The site in question, on the methylated-DNA--[protein]-cysteine S-methyltransferase from Halobacteria, posed a problem of mixed chemistry. Its helices and loops presented small residues, glycine, alanine, serine and threonine, alongside hydrophobic and charged ones, so a minibinder had to cover nonpolar surface without leaving polar groups unpaired. The structures and outcomes described here were all computed, and remain unverified predictions.

The target sequence: MDEPFTVPTPGGTLTLDATWVAATPGEVREQAAEYDSGERTTFDVGVRYPDSFTGEVMRAMAAIPYGETRTYGDLADRLGTSPVAVGGACGRNPVPLVVPCHRVVGADGLRGFSGDGGVDQKRALLAHEGALPDAAESADGRDGTTRQLTLPDVE

The starting binder, 69 residues long: PSEEELLAFAQENSDEFYHFAFQRLFPKVGKSKANAIVNRFAAQIDAGGGLSEESLYYIEQFYREKVLQ

This is the structural model for those sequences.
């Protein structure tokens, strides 16, 4: 991460890379505070998508509405790839929250989260949005919460 | 490249590698088996070693396409 900055969220701070947003850290932080307070459900922040598979997955994640979730399998089917490839790309997301990787979950659990607070932070974000599915409330049963930072171990 | 160098390359480019492997496996074995095989590749890469011959084959092909092309 080349230009890190932090924003507040319901589950704690998140670190983003300013390289990949077309807005200042101050502007993103202000919108994050509005999201945290419940006043904002979408971010008015331009995203610079990598010209890569990660970028393709980020675009698909960006299309998931506030309060909704998709599975790694759902995105994998749409993108013609494997769920573990999607999970790897989700873990490489340089701008969590703005590109909502927290809205991508496993069929039987949250799996992981690239944010500093891990799965607990992901759960807090989903709860904040009213998007916490019953199956996703179950921990995925793995030691550690770093699978979305590297890979989901599903499908 | 050595096995150690191939592993490091796959770790650094893991999501692209899994996508690459899936696209090559899917026409041969179908979706379910391709996913299972790619999941095994991911487990080996996460563990930082113990790469099967099949993993090394696909990582080497990925390396050739991305680095030597």
């Amino acid at each position: 991460m080349d230009e890190p900055f932090t924003v507040p969220t319901p589950g704690g701070t998140l670190t983003l890379d300013a390289t990949w947003v077309a807005a200042t850290p101050g502007e993103v932080r202000e919108q994050a505070a509005e999201y945290d307070s419940g006043e904002r459900t979408t971010f008015d922040v331009g995203v610079r998508y990598p010209d890569s598979f990660t970028g393709e997955v980020m675009r698909a994640m960006a299309a998931i509405p506030y309060g909704e979730t998709r599975t790694y399998g759902d995105l994998a089917d749409r993108l013609g790839t494997s769920p573990v490839a999607v999970g790897g790309a989700c873990g490489r997301n340089p701008v969590p929250l703005v590109v909502p990787c927290h809205r991508v979950v496993g069929a039987d659990g949250l799996r992981g989260f690239s944010g500093d607070g891990g799965v607990d932070q992901k759960r807090a974000l989903l709860a904040h949005e009213g998007a916490l599915p019953d199956a996703a409330e179950s921990a995925d049963g793995r030691d550690g919460t770093t699978r979305q930072l590297t890979l989901p171990d599903v499908e | 490249p050595s096995e150690e160098e191939l592993l490091a390359f796959a770790q650094e480019n893991s999501d692209e590698f899994y996508h690459f492997a899936f696209q090559r496996l899917f026409p041969k074995v179908g979706k379910s088996k391709a996913n299972a095989i790619v999941n095994r590749f991911a487990a080996q890469i996460d563990a930082g070693g113990g790469l099967s011959e099949e993993s090394l084959y696909y990582i080497e092909q990925f390396y050739r396409e991305k680095v030597l092309q």

At the outset, the binder's first helix offered backbone hydrogen bonds from Gln11 and Glu12 to the target's Arg92. Its second helix laid Ser14, Asp15, Tyr18, His19 and Phe22 across the site, with His19 touching the target's Phe53 and hydrogen bonding to Thr81. The third helix contributed Lys31 and Val38. Each candidate was made from the incumbent, the best design up to that point, and compared with it.

The first candidate was F22W+F26L, both in the binder's second helix. Phe22 lay against the target's Gly80, Thr81 and Ser82, while Phe26 had no lasting contact with the target. As I read it, the pair was a predicted gain for binding, and it became the incumbent. Trp22 covered the same loop, and Leu26 stayed off the target. A broad indole may suit a glycine-containing loop with accessible backbone, though neither replacement was tested alone.

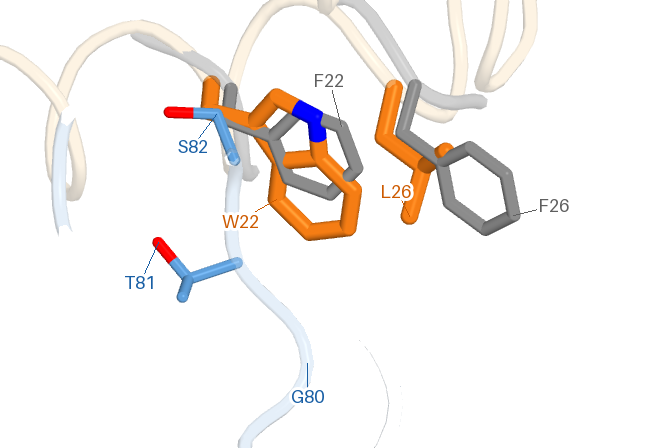
F22W+F26L beside the target's Gly80, Thr81 and Ser82, with old side chains gray, new ones orange and target residues blue. In every panel, a dashed line is a polar contact in that particular model; some don't hold up in repeat predictions, and the text doesn't count them.

Next came E12P, at the first-helix glutamate whose backbone hydrogen bonded to the target's Arg92. Against the incumbent, it likely lost on binding. Pro12 kept that bond, so the contacts did not explain the loss. Proline may have strained the end of the helix, or the negative charge near the arginine may have been missed.

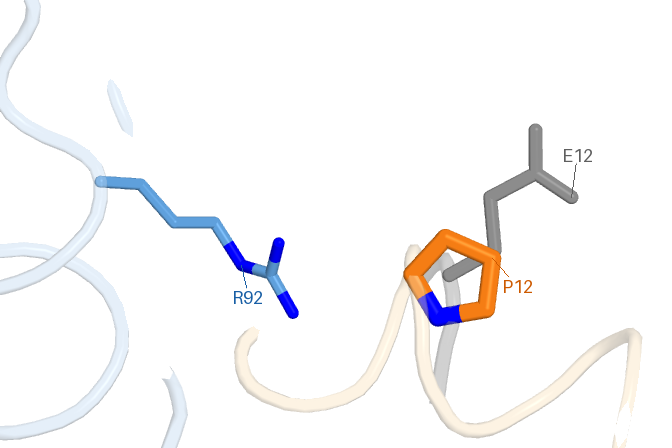
E12P and the target's Arg92, with the old binder superimposed on the new pose.

W22R put arginine in place of the tryptophan covering the target's Gly80, Thr81 and Ser82. Judged against the incumbent, this variant's predicted hold was far looser. It could not be placed reliably on the target. I suspect a flexible, charged chain was a poor substitute for a rigid ring over this uncharged loop.

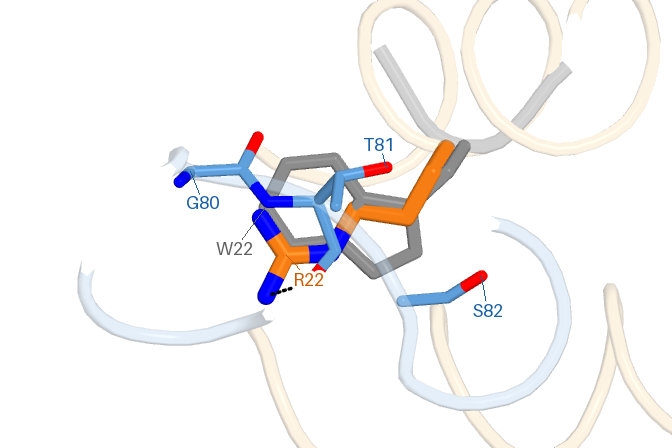
W22R with the target's Gly80, Thr81 and Ser82.

Y18H changed the second-helix tyrosine that rested on the target's Val84 and Ala85. What it produced in the model was much weaker binding. His18 still reached both residues, which suggested that the character of the contact mattered: imidazole is smaller and more polar, and valine and alanine side chains offer it no hydrogen bond.

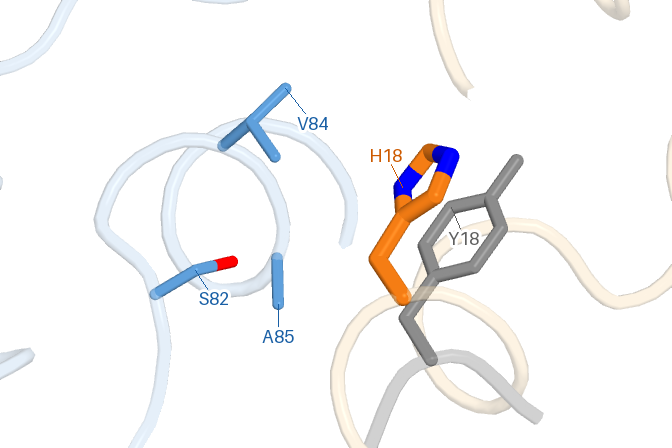
Y18H with the target's Ser82, Val84 and Ala85.

In E16Y+A42M, the binder's Glu16 had only grazed the target's Ser52 and Phe53, and Ala42, in the third helix, had grazed Val84. Relative to the incumbent, predicted binding deteriorated sharply. No dependable bound arrangement emerged. Both replacements added bulk at the rim of the interface, and either could have crowded it.

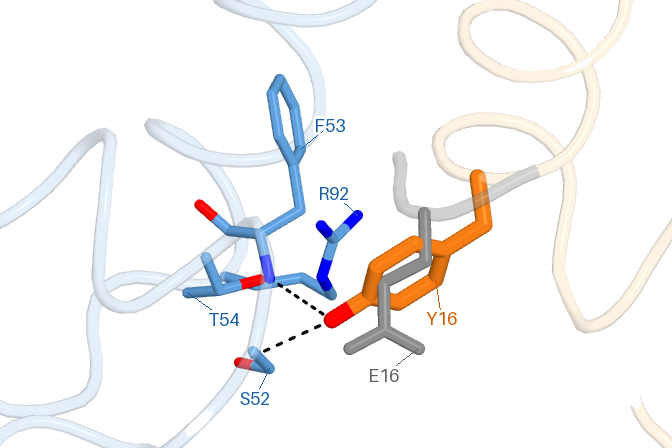
E16Y with the target's Ser52, Phe53, Thr54 and Arg92.

E12L returned to the glutamate whose backbone engaged the target's Arg92. Expected affinity after this replacement was greatly reduced. Leu12 preserved the hydrogen bond, as proline had. Since leucine is comfortable in a helix, backbone strain could hardly explain both results, and loss of the acidic side chain seemed the likelier common cause.

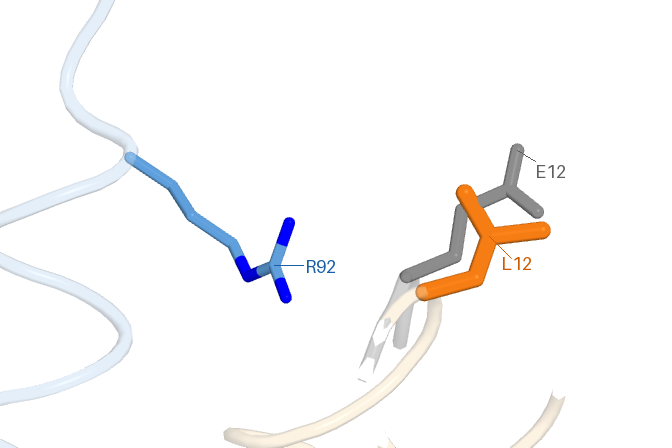
E12L beside the target's Arg92.

E12Q+W22Y altered both the binder's Glu12, at the target's Arg92, and Trp22, on the Gly80 to Ser82 loop. The way I see it, this was a loss for predicted binding. Tyr22 still covered the loop, but Gln12 only brushed Arg92, and the binder's Val38 lost its contact with the target's Val84. The neutral amide, the smaller ring or both may have let the binder shift.

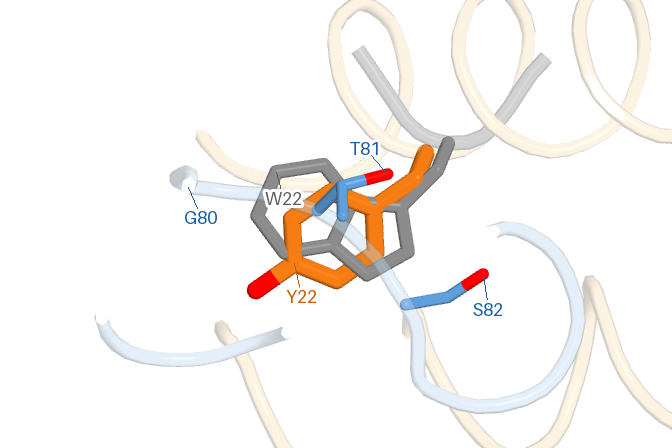
W22Y with the target's Gly80, Thr81 and Ser82.

E16V replaced the second-helix glutamate that skimmed the target's Ser52 and Phe53. Against the incumbent, it likely won on binding, and it was carried forward. Val16 made only light contact, now with Phe53 and Thr54, so new packing explained little. Perhaps a compact, neutral residue was simply cheaper to hold beside a phenyl ring than an unpaired carboxylate.

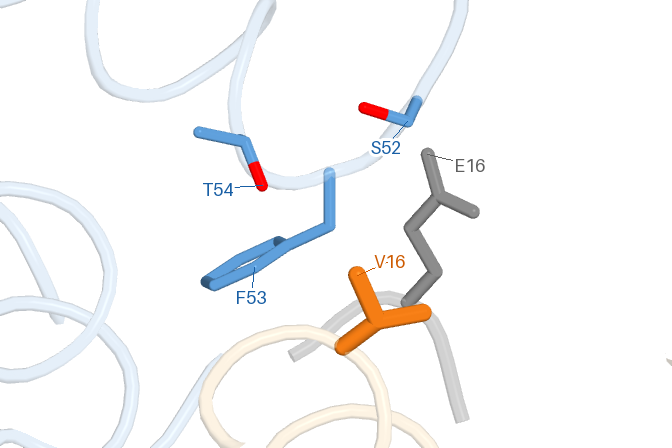
E16V with the target's Ser52, Phe53 and Thr54.

The candidate W22N+N39V exchanged the loop-covering Trp22 together with Asn39, a third-helix residue in glancing contact with the target's Val84 and Asp153. Its modelled hold was looser than the incumbent's. Asn22 kept Thr81 and Ser82 but no longer reached Gly80. Val39 settled against Val84, and the binder's Asn35 gained a hydrogen bond to Ser82. Those additions may have been too little to repay the loss of the ring.

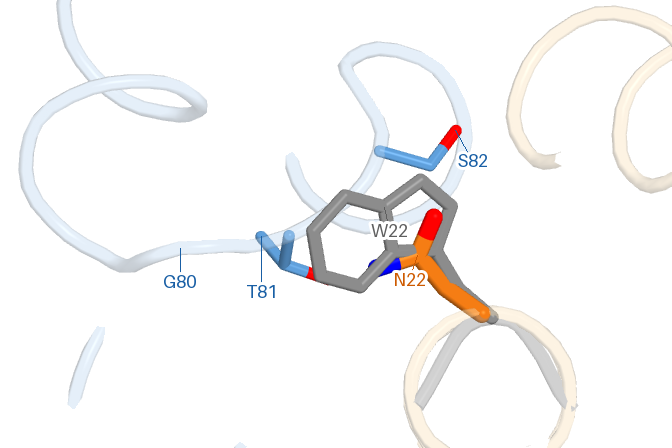
W22N with the target's Gly80, Thr81 and Ser82.

D15I+V16I changed neighbours in the second helix. Asp15 sat against the target's Phe53, Gly88 and Ala89, hydrogen bonded to Thr54 and formed a salt bridge with Arg92, while Val16 lightly touched Phe53 and Thr54. The computed result was much weaker binding, with no trustworthy placement on the target. Isoleucine can make neither of the aspartate's polar interactions, so I suspect D15I more than the conservative change beside it.

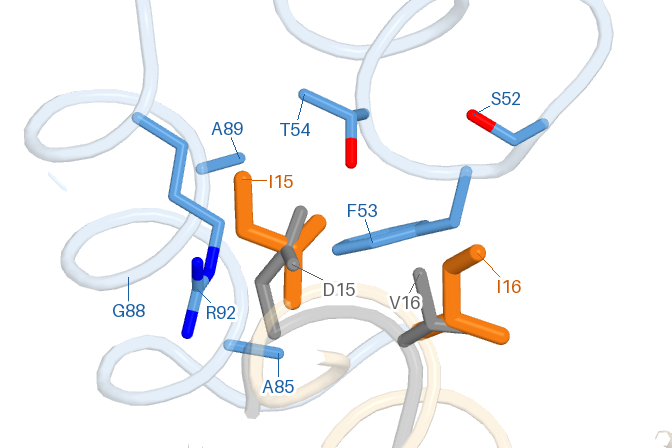
D15I+V16I superimposed on the earlier design's pose, with target residues including Phe53, Thr54, Gly88, Ala89 and Arg92.

With E12M+A42S, the residues replaced were Glu12, backbone-bonded to the target's Arg92, and Ala42, at the fringe of the target's Val84 and Leu149. Relative to the incumbent, binding was predicted to deteriorate. Met12 retained the backbone bond, and Ser42 skimmed only Val84. This fitted a preference for glutamate at position 12, although a hydroxyl near nonpolar surface could also have cost something.

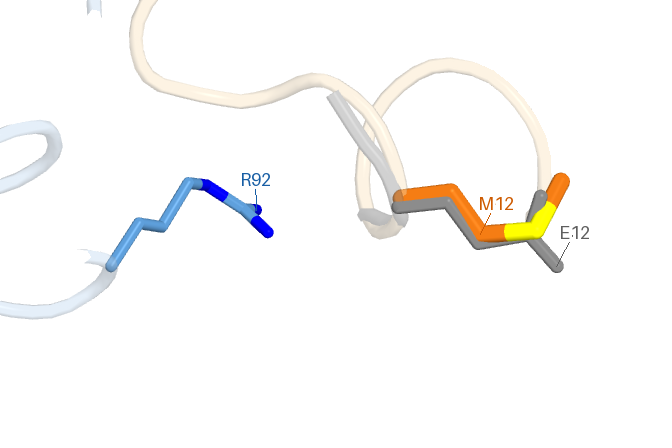
E12M beside the target's Arg92.

Q11R+Y18Q involved Gln11, another backbone partner of the target's Arg92, and Tyr18, lying on Val84 and Ala85. Predicted affinity fell steeply. Arg11 kept the backbone bond but brought positive charge near the target's arginine, and Gln18 touched Ala85 while giving up Val84. Either could have hurt, and the latter echoed the result with polar histidine.

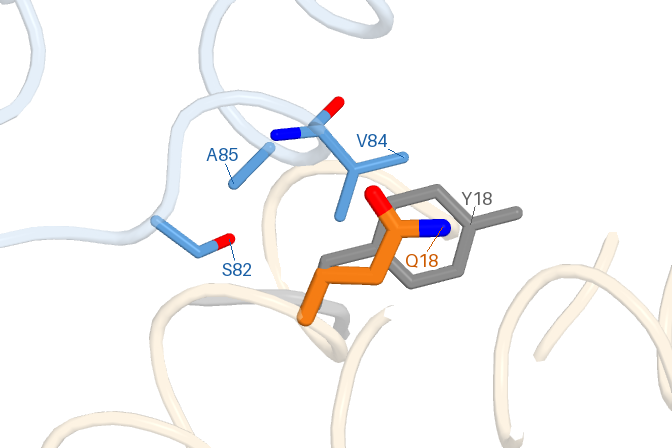
Y18Q with the target's Ser82, Val84 and Ala85.

W22Q+A42D replaced the tryptophan over the target's Gly80 to Ser82 loop and the alanine near its Val84 and Leu149. To my eye, this was a large predicted loss for binding. The model found no convincing way to seat the binder. The candidate both removed the ring and put a charge beside hydrophobic residues, and the two effects could not be separated.

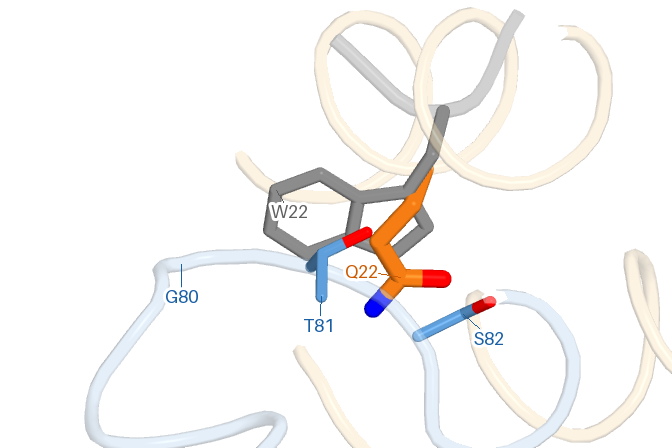
W22Q with the target's Gly80, Thr81 and Ser82.

N39D converted the third-helix asparagine that brushed the target's Val84 and Asp153 into its acidic counterpart. Against the incumbent, it likely tied on binding, and it was not kept. Asp39 still grazed Val84 but no longer touched Asp153. The position was probably exposed enough to accommodate a charge.

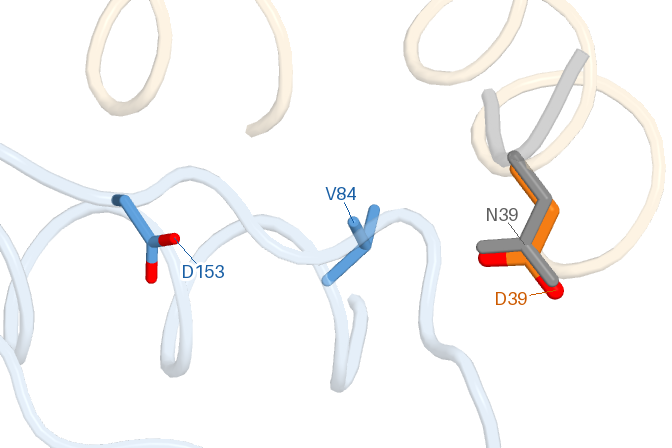
N39D with the target's Val84 and Asp153.

E12D+K31D shortened the glutamate at the target's Arg92 and reversed the charge of the binder's Lys31, which formed a salt bridge with the target's Asp77. Judged against the incumbent, the expected hold was far looser. Asp12 kept its backbone bond and the binder's Asn39 moved against Val84, but Asp31 made no stable contact. Turning an ion pair into likely repulsion was the obvious suspect, which left open whether aspartate could serve at position 12.

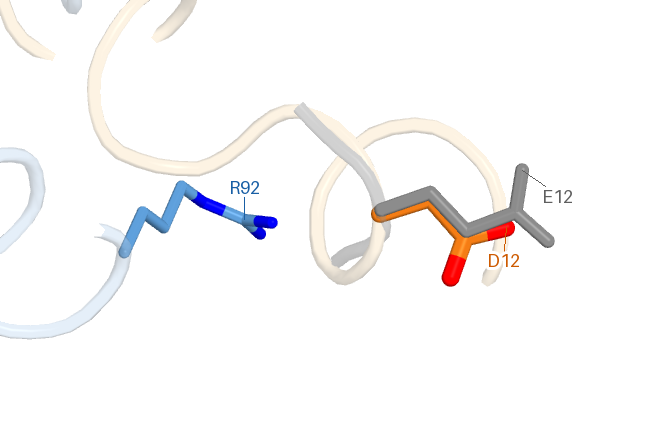
E12D beside the target's Arg92.

In S14D+Y18L, both in the second helix, Ser14 had hydrogen bonded to the target's Arg92 and Tyr18 had lain on Val84 and Ala85. What the pair produced was tighter predicted binding, and it became the incumbent. Asp14 formed salt bridges with Arg92 and Arg147, Leu18 maintained both hydrophobic contacts, and the binder's Asn39 closed onto Val84. A carboxylate between arginines and an aliphatic chain on aliphatic surface both made chemical sense, but neither could be credited alone.

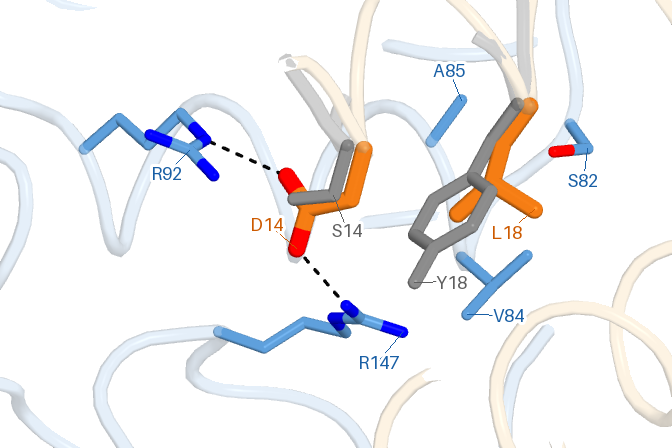
S14D+Y18L with the target's Ser82, Val84, Ala85, Arg92 and Arg147.

D15N+V38I made modest changes to Asp15, the partner of the target's Thr54 and Arg92, and to Val38, which leaned on the target's Val84. Relative to the incumbent, computed binding deteriorated severely, and the binder's position became uncertain. Asparagine keeps roughly the shape of aspartate but cannot form a salt bridge, pointing again to that charge, although the larger Ile38 might also have crowded Val84.

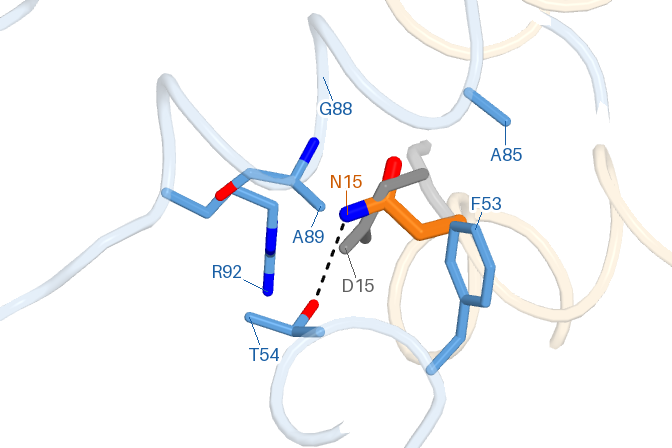
D15N with the target's Phe53, Thr54, Ala85, Gly88, Ala89 and Arg92.

The best design overall therefore carried S14D+E16V+Y18L+F22W+F26L, and was predicted to bind far better than the starting one. Its confidently modelled interface also had the binder's Ala42 against the target's Val84, and the binder's Asp46 in a salt bridge with Arg147.

The final sequence: PSEEELLAFAQENDDVFLHFAWQRLLPKVGKSKANAIVNRFAAQIDAGGGLSEESLYYIEQFYREKVLQ

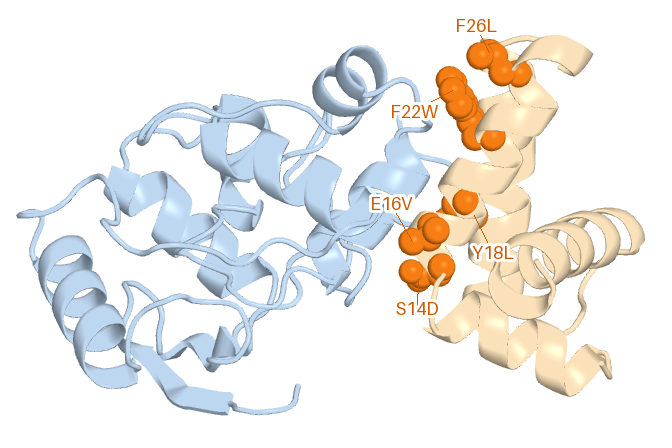
The whole final complex, with the target pale blue, the binder pale orange and side chains that differ from the start as orange spheres.

For this target, the predictions favored acidic binder residues around Arg92 and Arg147: aspartate at 14 and 15, with Asp15 also bonding to Thr54, and glutamate at 12, even though its visible contact was through the backbone. They favored a large aromatic, best seen with tryptophan, at 22 over the Gly80 to Ser82 loop, a hydrophobic residue such as leucine at 18 on Val84 and Ala85, and a compact, neutral valine at 16. The best design also retained Lys31 opposite Asp77, Val38 and Ala42 beside Val84, and the untested His19 at Thr81, while position 39 tolerated an acid. The things to avoid, on these predictions, were removing the acid at 12 or 15, putting histidine or glutamine at 18 or a nonaromatic polar residue at 22, and, less certainly, reversing the charge at 31 or adding bulk or charge at 42.